User: A cysteine, followed directly by a proline, sits in a loop at the site this minibinder is modelled against. The target is a glutathione S-transferase N-terminal domain-containing protein from Motilimonas, possibly just one domain of it.

Target sequence: MTYSSKDVALYHFTACPYCRKVRDSLNEQKLNIELRDVRKHTHYHQELISKGGKATVPCLRIKEADGYRWLYESNDIIKFLKQQVK

Starting binder: SNNMSDAEVRRELRRQVRRVLREFGVDPDKVSRKQFEKIVDDAFFYYQLEGSIPAAVNLIRAIVAFILKEAQN

Predicted starting complex, target first:
């Protein structure tokens, strides 16, 4: 049940303090994942609404065998990245 | 009402930025126009995501706290 860094993408925007907490944790972990800025690219914002079910950030999209899981809340995202992603 | 225009929301968020700055002991009139409007713009974007002025105000508090912490180090 280990995910690769290629299996996750973070939906965020730069000025968001909650998103910064996640990005800081990724830097400490030395983990490079895809960053999807919802302010710079409106289709990521639309994707959060239509596929994730909530428009809020931060959100981690996690690739699963049969689709995607959408994980919200910065503390939960940090915990997942530390425990489940290499 | 809950059907505020974008301009009405921005006006409210400007008021809230000023209030939050004062809560942190900062005179809002001493904050640069550029920095003040950046906080408003960031808060407005977050309002568009959340659909909630209280959520945007919480973001304002977090932004102001961060800026002041960095400025004092």
């Amino acid at each position: 049940m280990t995910y690769s860094s290629k299996d996750v993408a973070l939906y965020h925007f730069t000025a968001c303090p909650y998103c910064r907490k996640v990005r800081d944790s990724l830097n400490e972990q030395k983990l490079n994942i895809e960053l999807r800025d919802v302010r710079k690219h409106t289709h990521y914002h639309q994707e959060l609404i239509s596929k994730g079910g909530k428009a809020t950030v931060p959100c981690l999209r996690i690739k699963e065998a049969d689709g995607y899981r959408w994980l919200y809340e910065s503390n939960d995202i940090i915990k997942f990245l530390k425990q489940q992603v290499k | 009402s809950n059907n505020m225009s974008d301009a009405e929301v921005r006006r409210e968020l400007r008021r809230q930025v000023r209030r939050v700055l004062r809560e942190f002991g900062v005179d809002p009139d001493k904050v640069s126009r550029k920095q003040f409007e950046k906080i408003v713009d960031d808060a407005f974007f977050y309002y568009q995501l959340e659909g909630s002025i209280p959520a945007a105000v919480n973001l304002i508090r977090a932004i102001v706290a961060f800026i002041l912490k960095e400025a004092q180090n």

How do the two meet?

Advisor: The 73-residue binder uses its second and third helices. Helix 2 lies against the target's Phe13, Ala15, Tyr18, Val38, Arg39, His45 and Thr56, while helix 3 covers Cys16, Pro17 and Arg20. All structures and binding changes here are computed, not measured, and reflect how a structure predictor rates each variant's interface.

User: The first trial is Phe45Asn, in the binder's helix 2. What happens?

Advisor: Predicted affinity decreases sharply. The binder's Phe45 rests against the target's Phe13, Val38 and Arg39, and with asparagine there is no reliable placement of the binder. A short polar amide probably cannot replace a ring among these largely nonpolar contacts. The starting sequence remains the working design.

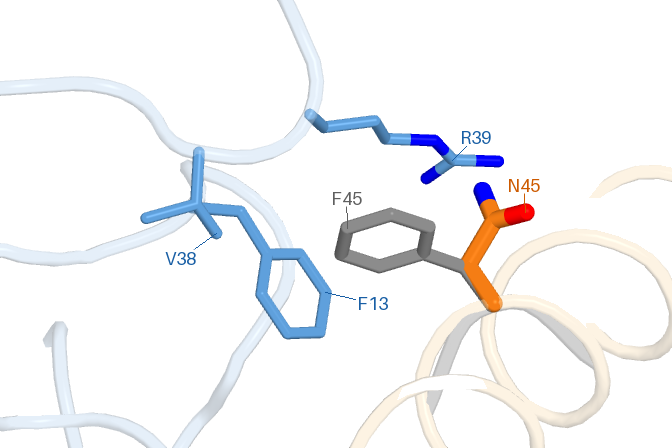
Phe45Asn overlaid on the earlier pose, with the old side chain gray, the new one orange and target Phe13, Val38 and Arg39 blue. Here and below, any dashes link polar atoms that lie close in one sampled model; only those that persist from model to model count as bonds in the text.

User: What about Tyr46Leu, next door?

Advisor: It is predicted to be strongly deleterious. The binder's Tyr46 packs against two target aromatics, Phe13 and Tyr18, whereas the variant's position is uncertain. Leucine is hydrophobic but may lack the reach and flat face to meet both rings.

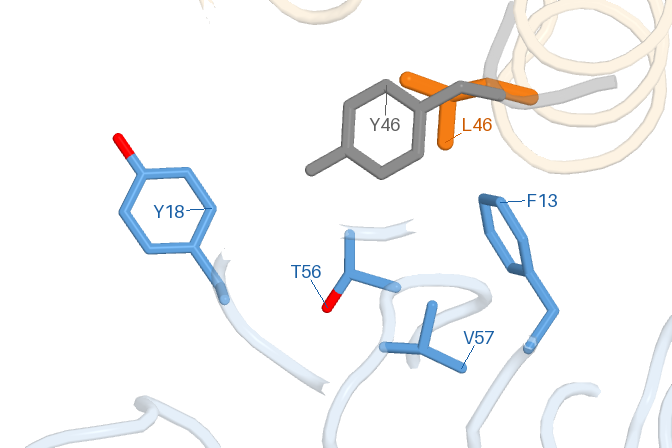
Tyr46Leu beside target Phe13, Tyr18, Thr56 and Val57.

User: And Asp42Asn, on the same helix?

Advisor: Predicted affinity decreases. The binder's Asp42 touches target Ala15 and forms a salt bridge with Arg39. The variant has no dependable pose, but asparagine keeps roughly the same shape, so the lost charge is the likely cause.

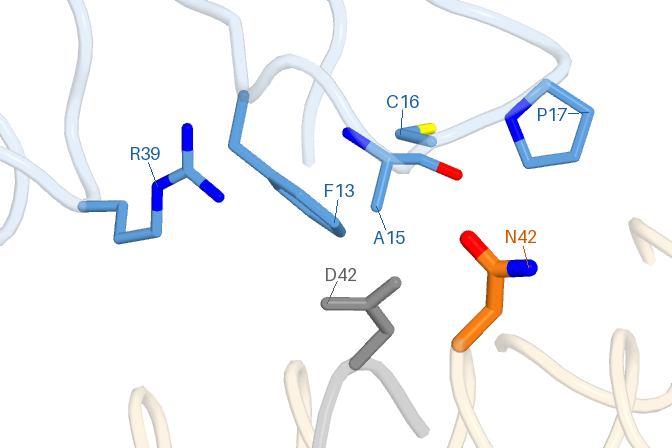
Asp42Asn near target Phe13, Ala15 and Arg39.

User: How does Asp41Glu fare?

Advisor: This mutation is predicted to be neutral and is not kept. Either residue at this helix 2 position makes a backbone hydrogen bond with target Arg39, a contact that seems indifferent to the acid's length.

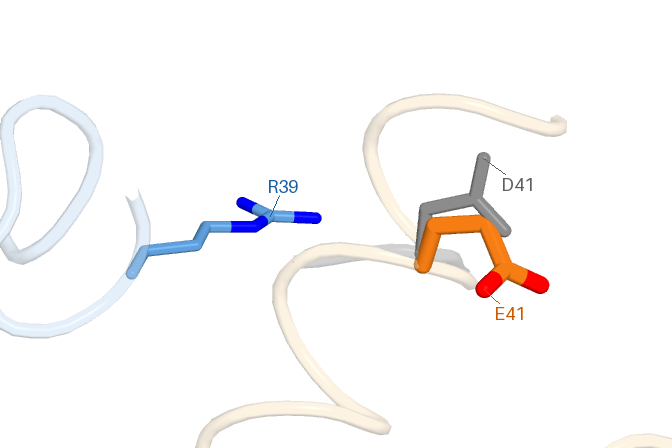
Asp41Glu next to target Arg39.

User: Back at binder position 45, what does Phe45Gln do?

Advisor: It is predicted to be deleterious, though less so than asparagine. No trustworthy pose shows what replaces the ring's contacts with target Phe13, Val38 and Arg39. Glutamine's extra methylene might recover a little packing.

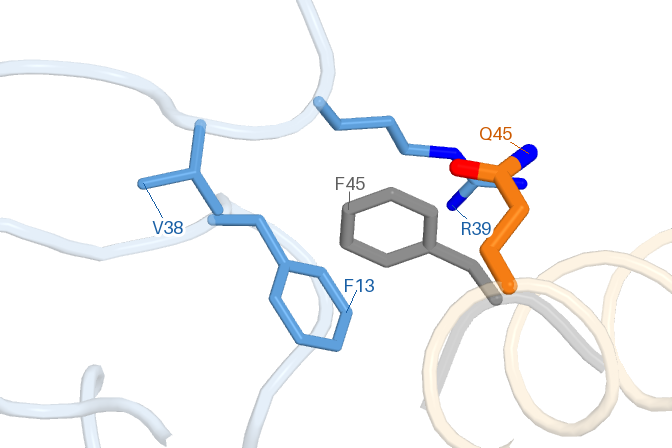
Phe45Gln overlaid on the earlier pose, with target Phe13, Val38 and Arg39.

User: And Phe45His?

Advisor: Predicted affinity decreases steeply, and the binder cannot be placed with confidence. A ring alone is apparently not enough for the target's Phe13 and Val38, perhaps because histidine is smaller and more polar than phenylalanine.

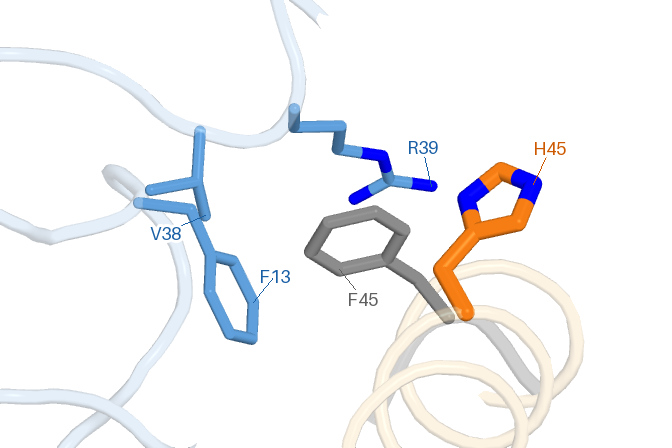
Phe45His on the earlier pose, facing target Phe13, Val38 and Arg39.

User: What comes of Glu50Leu/Ala62Leu/Phe66Tyr?

Advisor: The combination is predicted to be highly deleterious. In the working design, Glu50 on helix 2 hydrogen-bonds to target Thr56, while Ala62 and Phe66 on helix 3 touch target Pro17 and Arg20, respectively. The variant's contacts are unresolved. Leucine might crowd the proline, but no single mutation can be blamed.

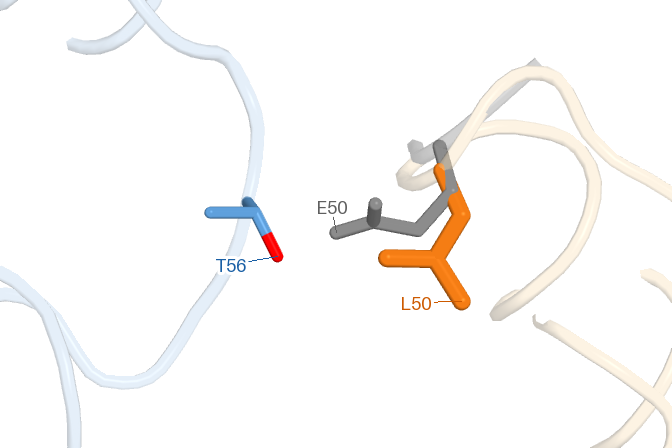
Glu50Leu overlaid on the earlier pose, near target Thr56.

User: And of Leu49Phe/Leu59Asp/Phe66Gln?

Advisor: Predicted affinity decreases greatly, with no reliable pose. Beforehand, the binder's Leu49 on helix 2 meets target Phe13 and His45, its Leu59 on helix 3 covers target Cys16 and Pro17, and its Phe66 meets target Arg20. Burying aspartate against the cysteine and proline could be costly, though this trial does not isolate it.

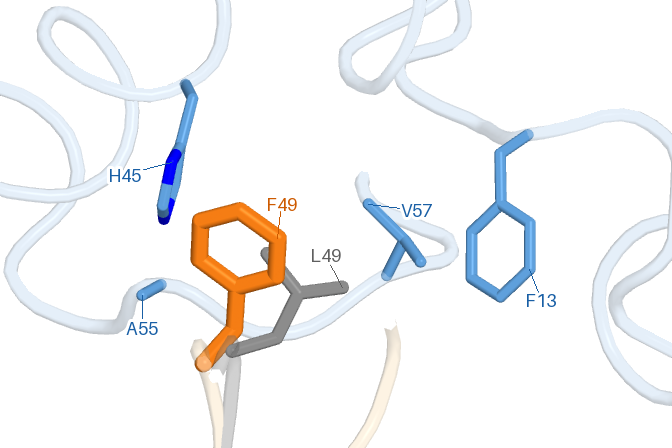
Leu49Phe on the earlier pose, with target Phe13, His45, Ala55 and Val57.

User: What does Phe45Tyr give?

Advisor: A decrease in predicted affinity. Tyrosine adds only a hydroxyl to the ring lying against target Phe13, Val38 and Arg39, yet the binder's placement becomes doubtful. Together with the other replacements, this suggests that the patch prefers a wholly nonpolar side chain.

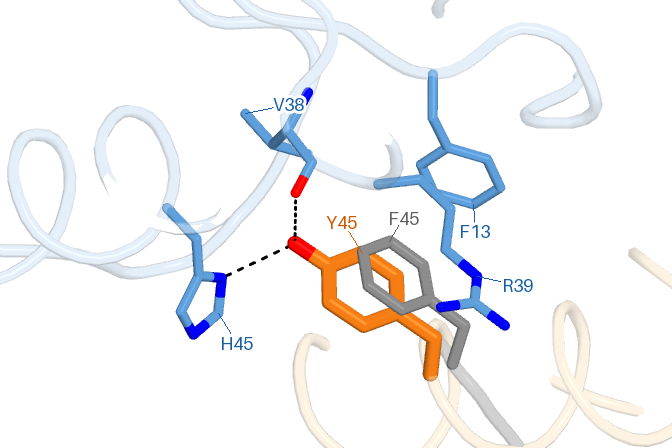
Phe45Tyr among target Phe13, Val38, Arg39 and His45.

User: How about Tyr46Glu?

Advisor: It is predicted to be severely deleterious. The ring that meets target Phe13 and Tyr18 gives way to a carboxylate, and no convincing pose emerges. Since leucine also does poorly, aromatic packing probably matters here. The working design is still the starting sequence.

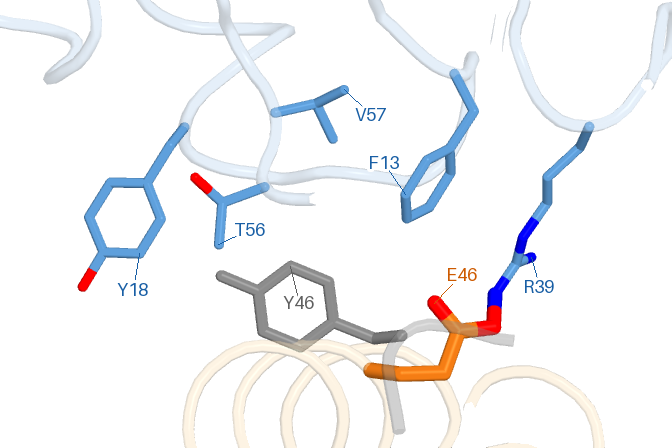
Tyr46Glu near target Phe13, Tyr18 and Arg39.

User: What about Phe66Gln alone?

Advisor: Predicted affinity increases greatly, and this becomes the working design. Gln66 lies against target Arg20 as phenylalanine does, and the binder's Glu70, a turn along helix 3, gains a salt bridge to that arginine. A slimmer, polar neighbour may let the charges pair. The earlier triple containing this mutation therefore probably suffers from its other changes.

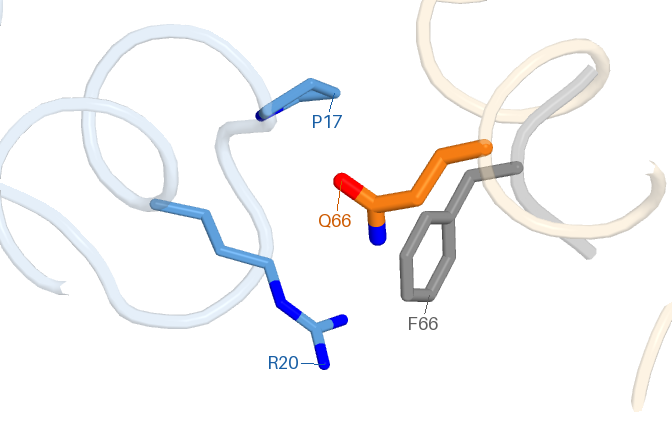
Phe66Gln beside target Pro17 and Arg20.

User: From there, what does Asp41Glu/Leu49Thr/Gln66Glu do?

Advisor: It is predicted to be strongly deleterious and is dropped. The replaced residues contact the target at Arg39, at Phe13 and His45, and at Arg20, respectively, and the new contacts cannot be read reliably. Asp41Glu looks neutral in its earlier trial, so suspicion falls on the other two, without separating them.

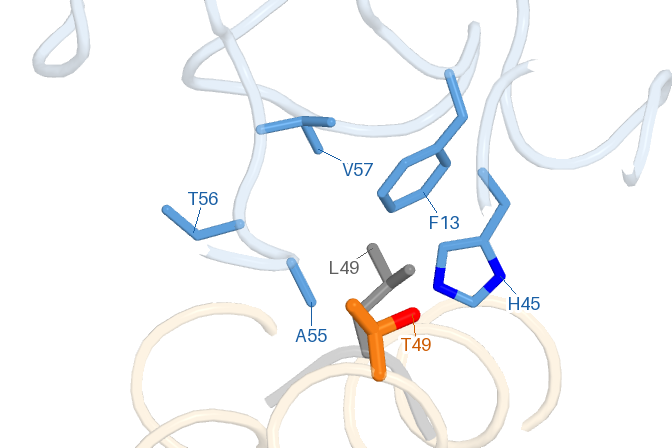
Leu49Thr overlaid on the earlier pose, near target Phe13, His45 and Thr56.

User: What happens with Leu59Phe?

Advisor: It is predicted to be highly beneficial and joins the working design. Just before this change, the binder's Leu59 touches target Cys16, Pro17 and Tyr18. Phenylalanine keeps the cysteine and proline contacts and reaches target Phe13 instead of Tyr18. Its broader ring plausibly fills this nonpolar area better.

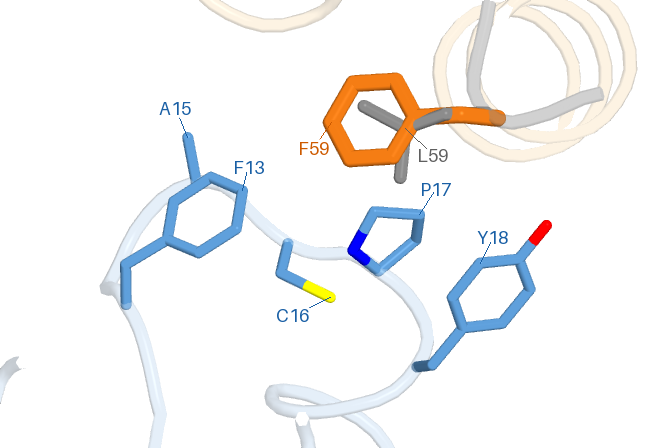
Leu59Phe with target Phe13, Cys16, Pro17 and Tyr18.

User: And Asp29Lys?

Advisor: Predicted affinity is essentially unchanged, so it is not adopted. The position lies in a binder loop, where neither residue has a lasting contact with the target, which probably explains why reversing the charge matters little.

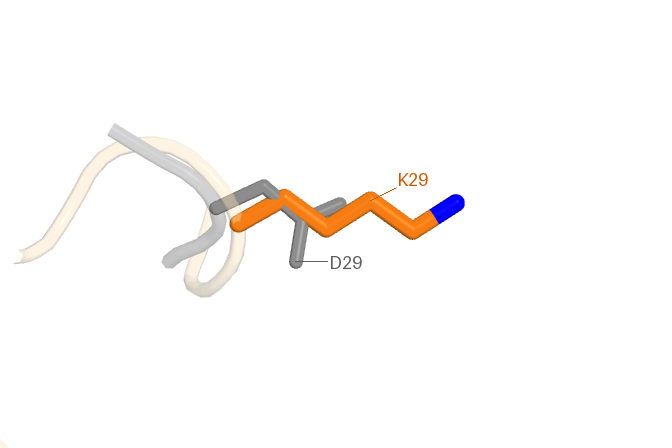
Asp29Lys, with no target residue near enough to draw.

User: What about Asp29Lys/Glu50Ser/Ile63Leu?

Advisor: Predicted affinity increases, and all three mutations are carried forward. The binder's Lys29 still makes no steady contact, and its Ser50 only grazes target Thr56, giving up glutamate's hydrogen bond. On helix 3, Leu63 rests on target Pro17, as isoleucine does. Elsewhere, the binder's Asn58 gains a backbone hydrogen bond with target Tyr18, and its Gln66 now also touches target Pro17. Helix 3 may be settling more snugly, but the credit belongs to the set.

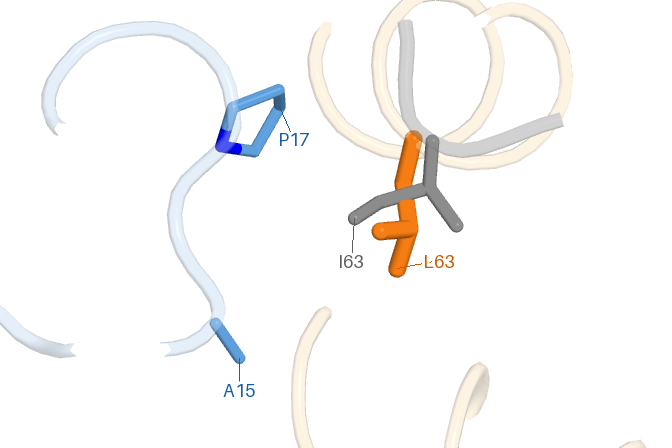
Ile63Leu beside target Ala15 and Pro17.

User: How does Asp42Ile/Phe45Tyr/Phe59Arg fare?

Advisor: Predicted affinity decreases sharply, leaving no credible pose. The binder loses the acid that pairs with target Arg39, adds a hydroxyl near target Phe13 and Val38, and swaps the ring over target Cys16 and Pro17 for a charged side chain. Each could contribute, and none is kept.

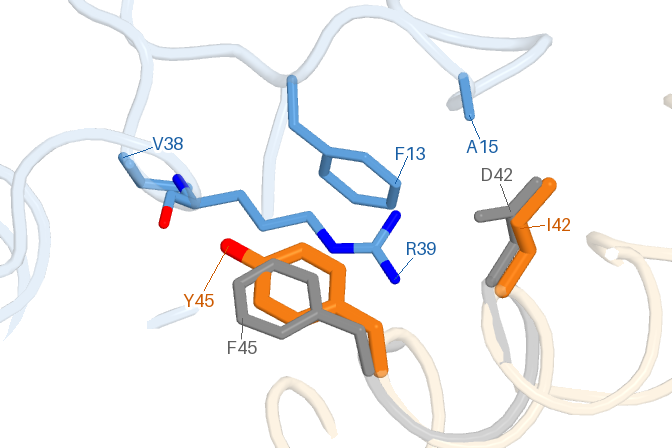
Asp42Ile/Phe45Tyr on the earlier pose, with target Phe13, Ala15, Val38 and Arg39.

User: What does Leu63Trp do?

Advisor: It is predicted to be deleterious. Leucine sits against target Pro17, whereas tryptophan only brushes that proline and Ala15. The indole may be too bulky to nestle there, and leucine stays.

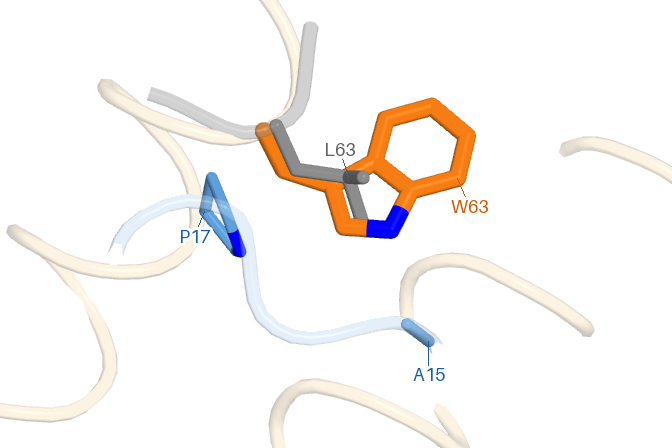
Leu63Trp near target Ala15 and Pro17.

User: And Leu49Ile?

Advisor: The mutation is predicted to be neutral. Isoleucine keeps the contact with target His45 but loses the one with Phe13, suggesting that the latter is dispensable from this position. The working design retains leucine.

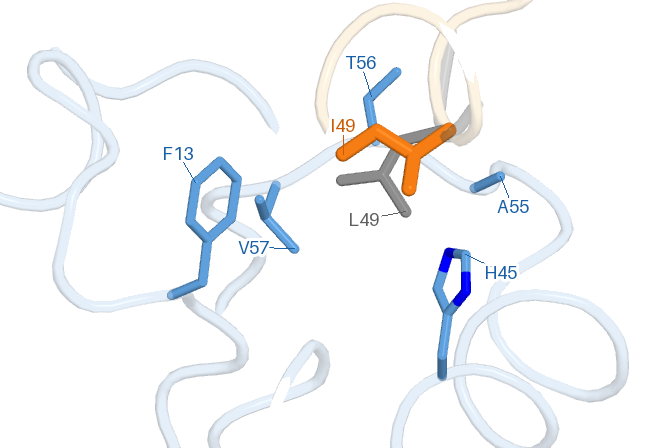
Leu49Ile among target Phe13, His45, Ala55, Thr56 and Val57.

User: What about Phe59Tyr?

Advisor: Predicted affinity decreases greatly, so phenylalanine stays. Tyrosine still meets target Phe13, Cys16 and Pro17 and adds a hydrogen bond to the backbone of Ala15, but both the packing and the backbone hydrogen bond with target Tyr18 disappear. Accommodating the hydroxyl may shift the residue at a cost the new bond cannot repay.

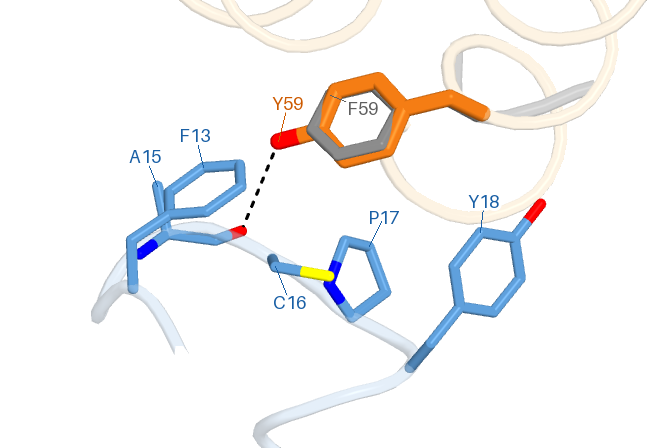
Phe59Tyr with target Phe13, Ala15, Cys16, Pro17 and Tyr18.

User: Which design comes out best overall?

Advisor: The one carrying Asp29Lys/Glu50Ser/Leu59Phe/Ile63Leu/Phe66Gln. Its predicted affinity is far above the starting design's, and its interface is modelled with confidence.

Final binder: SNNMSDAEVRRELRRQVRRVLREFGVDPKKVSRKQFEKIVDDAFFYYQLSGSIPAAVNFIRALVAQILKEAQN

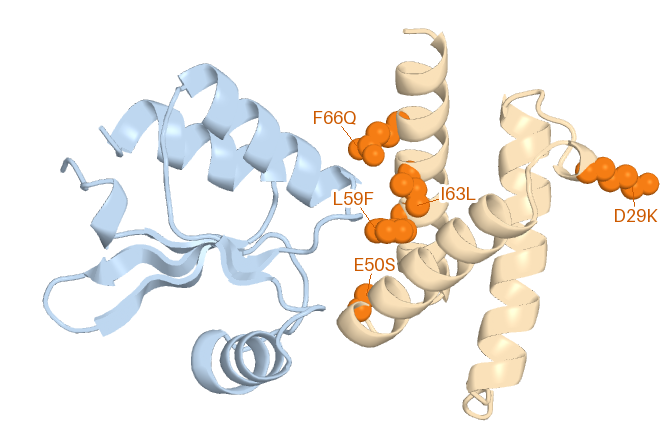
The whole final complex, with the target pale blue, the binder pale orange and side chains that differ from the start as orange spheres.

User: So what does this target want from a binder?

Advisor: The predictions favor an aromatic core around the target's Phe13. That means phenylalanine at binder position 45, also reaching target Val38 and Arg39; tyrosine at 46, also meeting target Tyr18; and phenylalanine at 59, covering target Cys16 and Pro17.

Around that core, they favor acids paired with the target's arginines: binder Asp42 with Arg39, and binder Glu70 with Arg20, apparently helped by glutamine at 66. Medium aliphatic side chains suit binder positions 49 and 63, although leucine at 63 and serine at 50 are supported only as part of a group. Binder position 41 accepts either acid, and 29 tolerates a charge reversal.

The predictions argue against removing the binder's rings at 45 or 46, neutralizing its Asp42, or placing tryptophan at 63. They also disfavor added polarity at 45 and 59, even a single hydroxyl.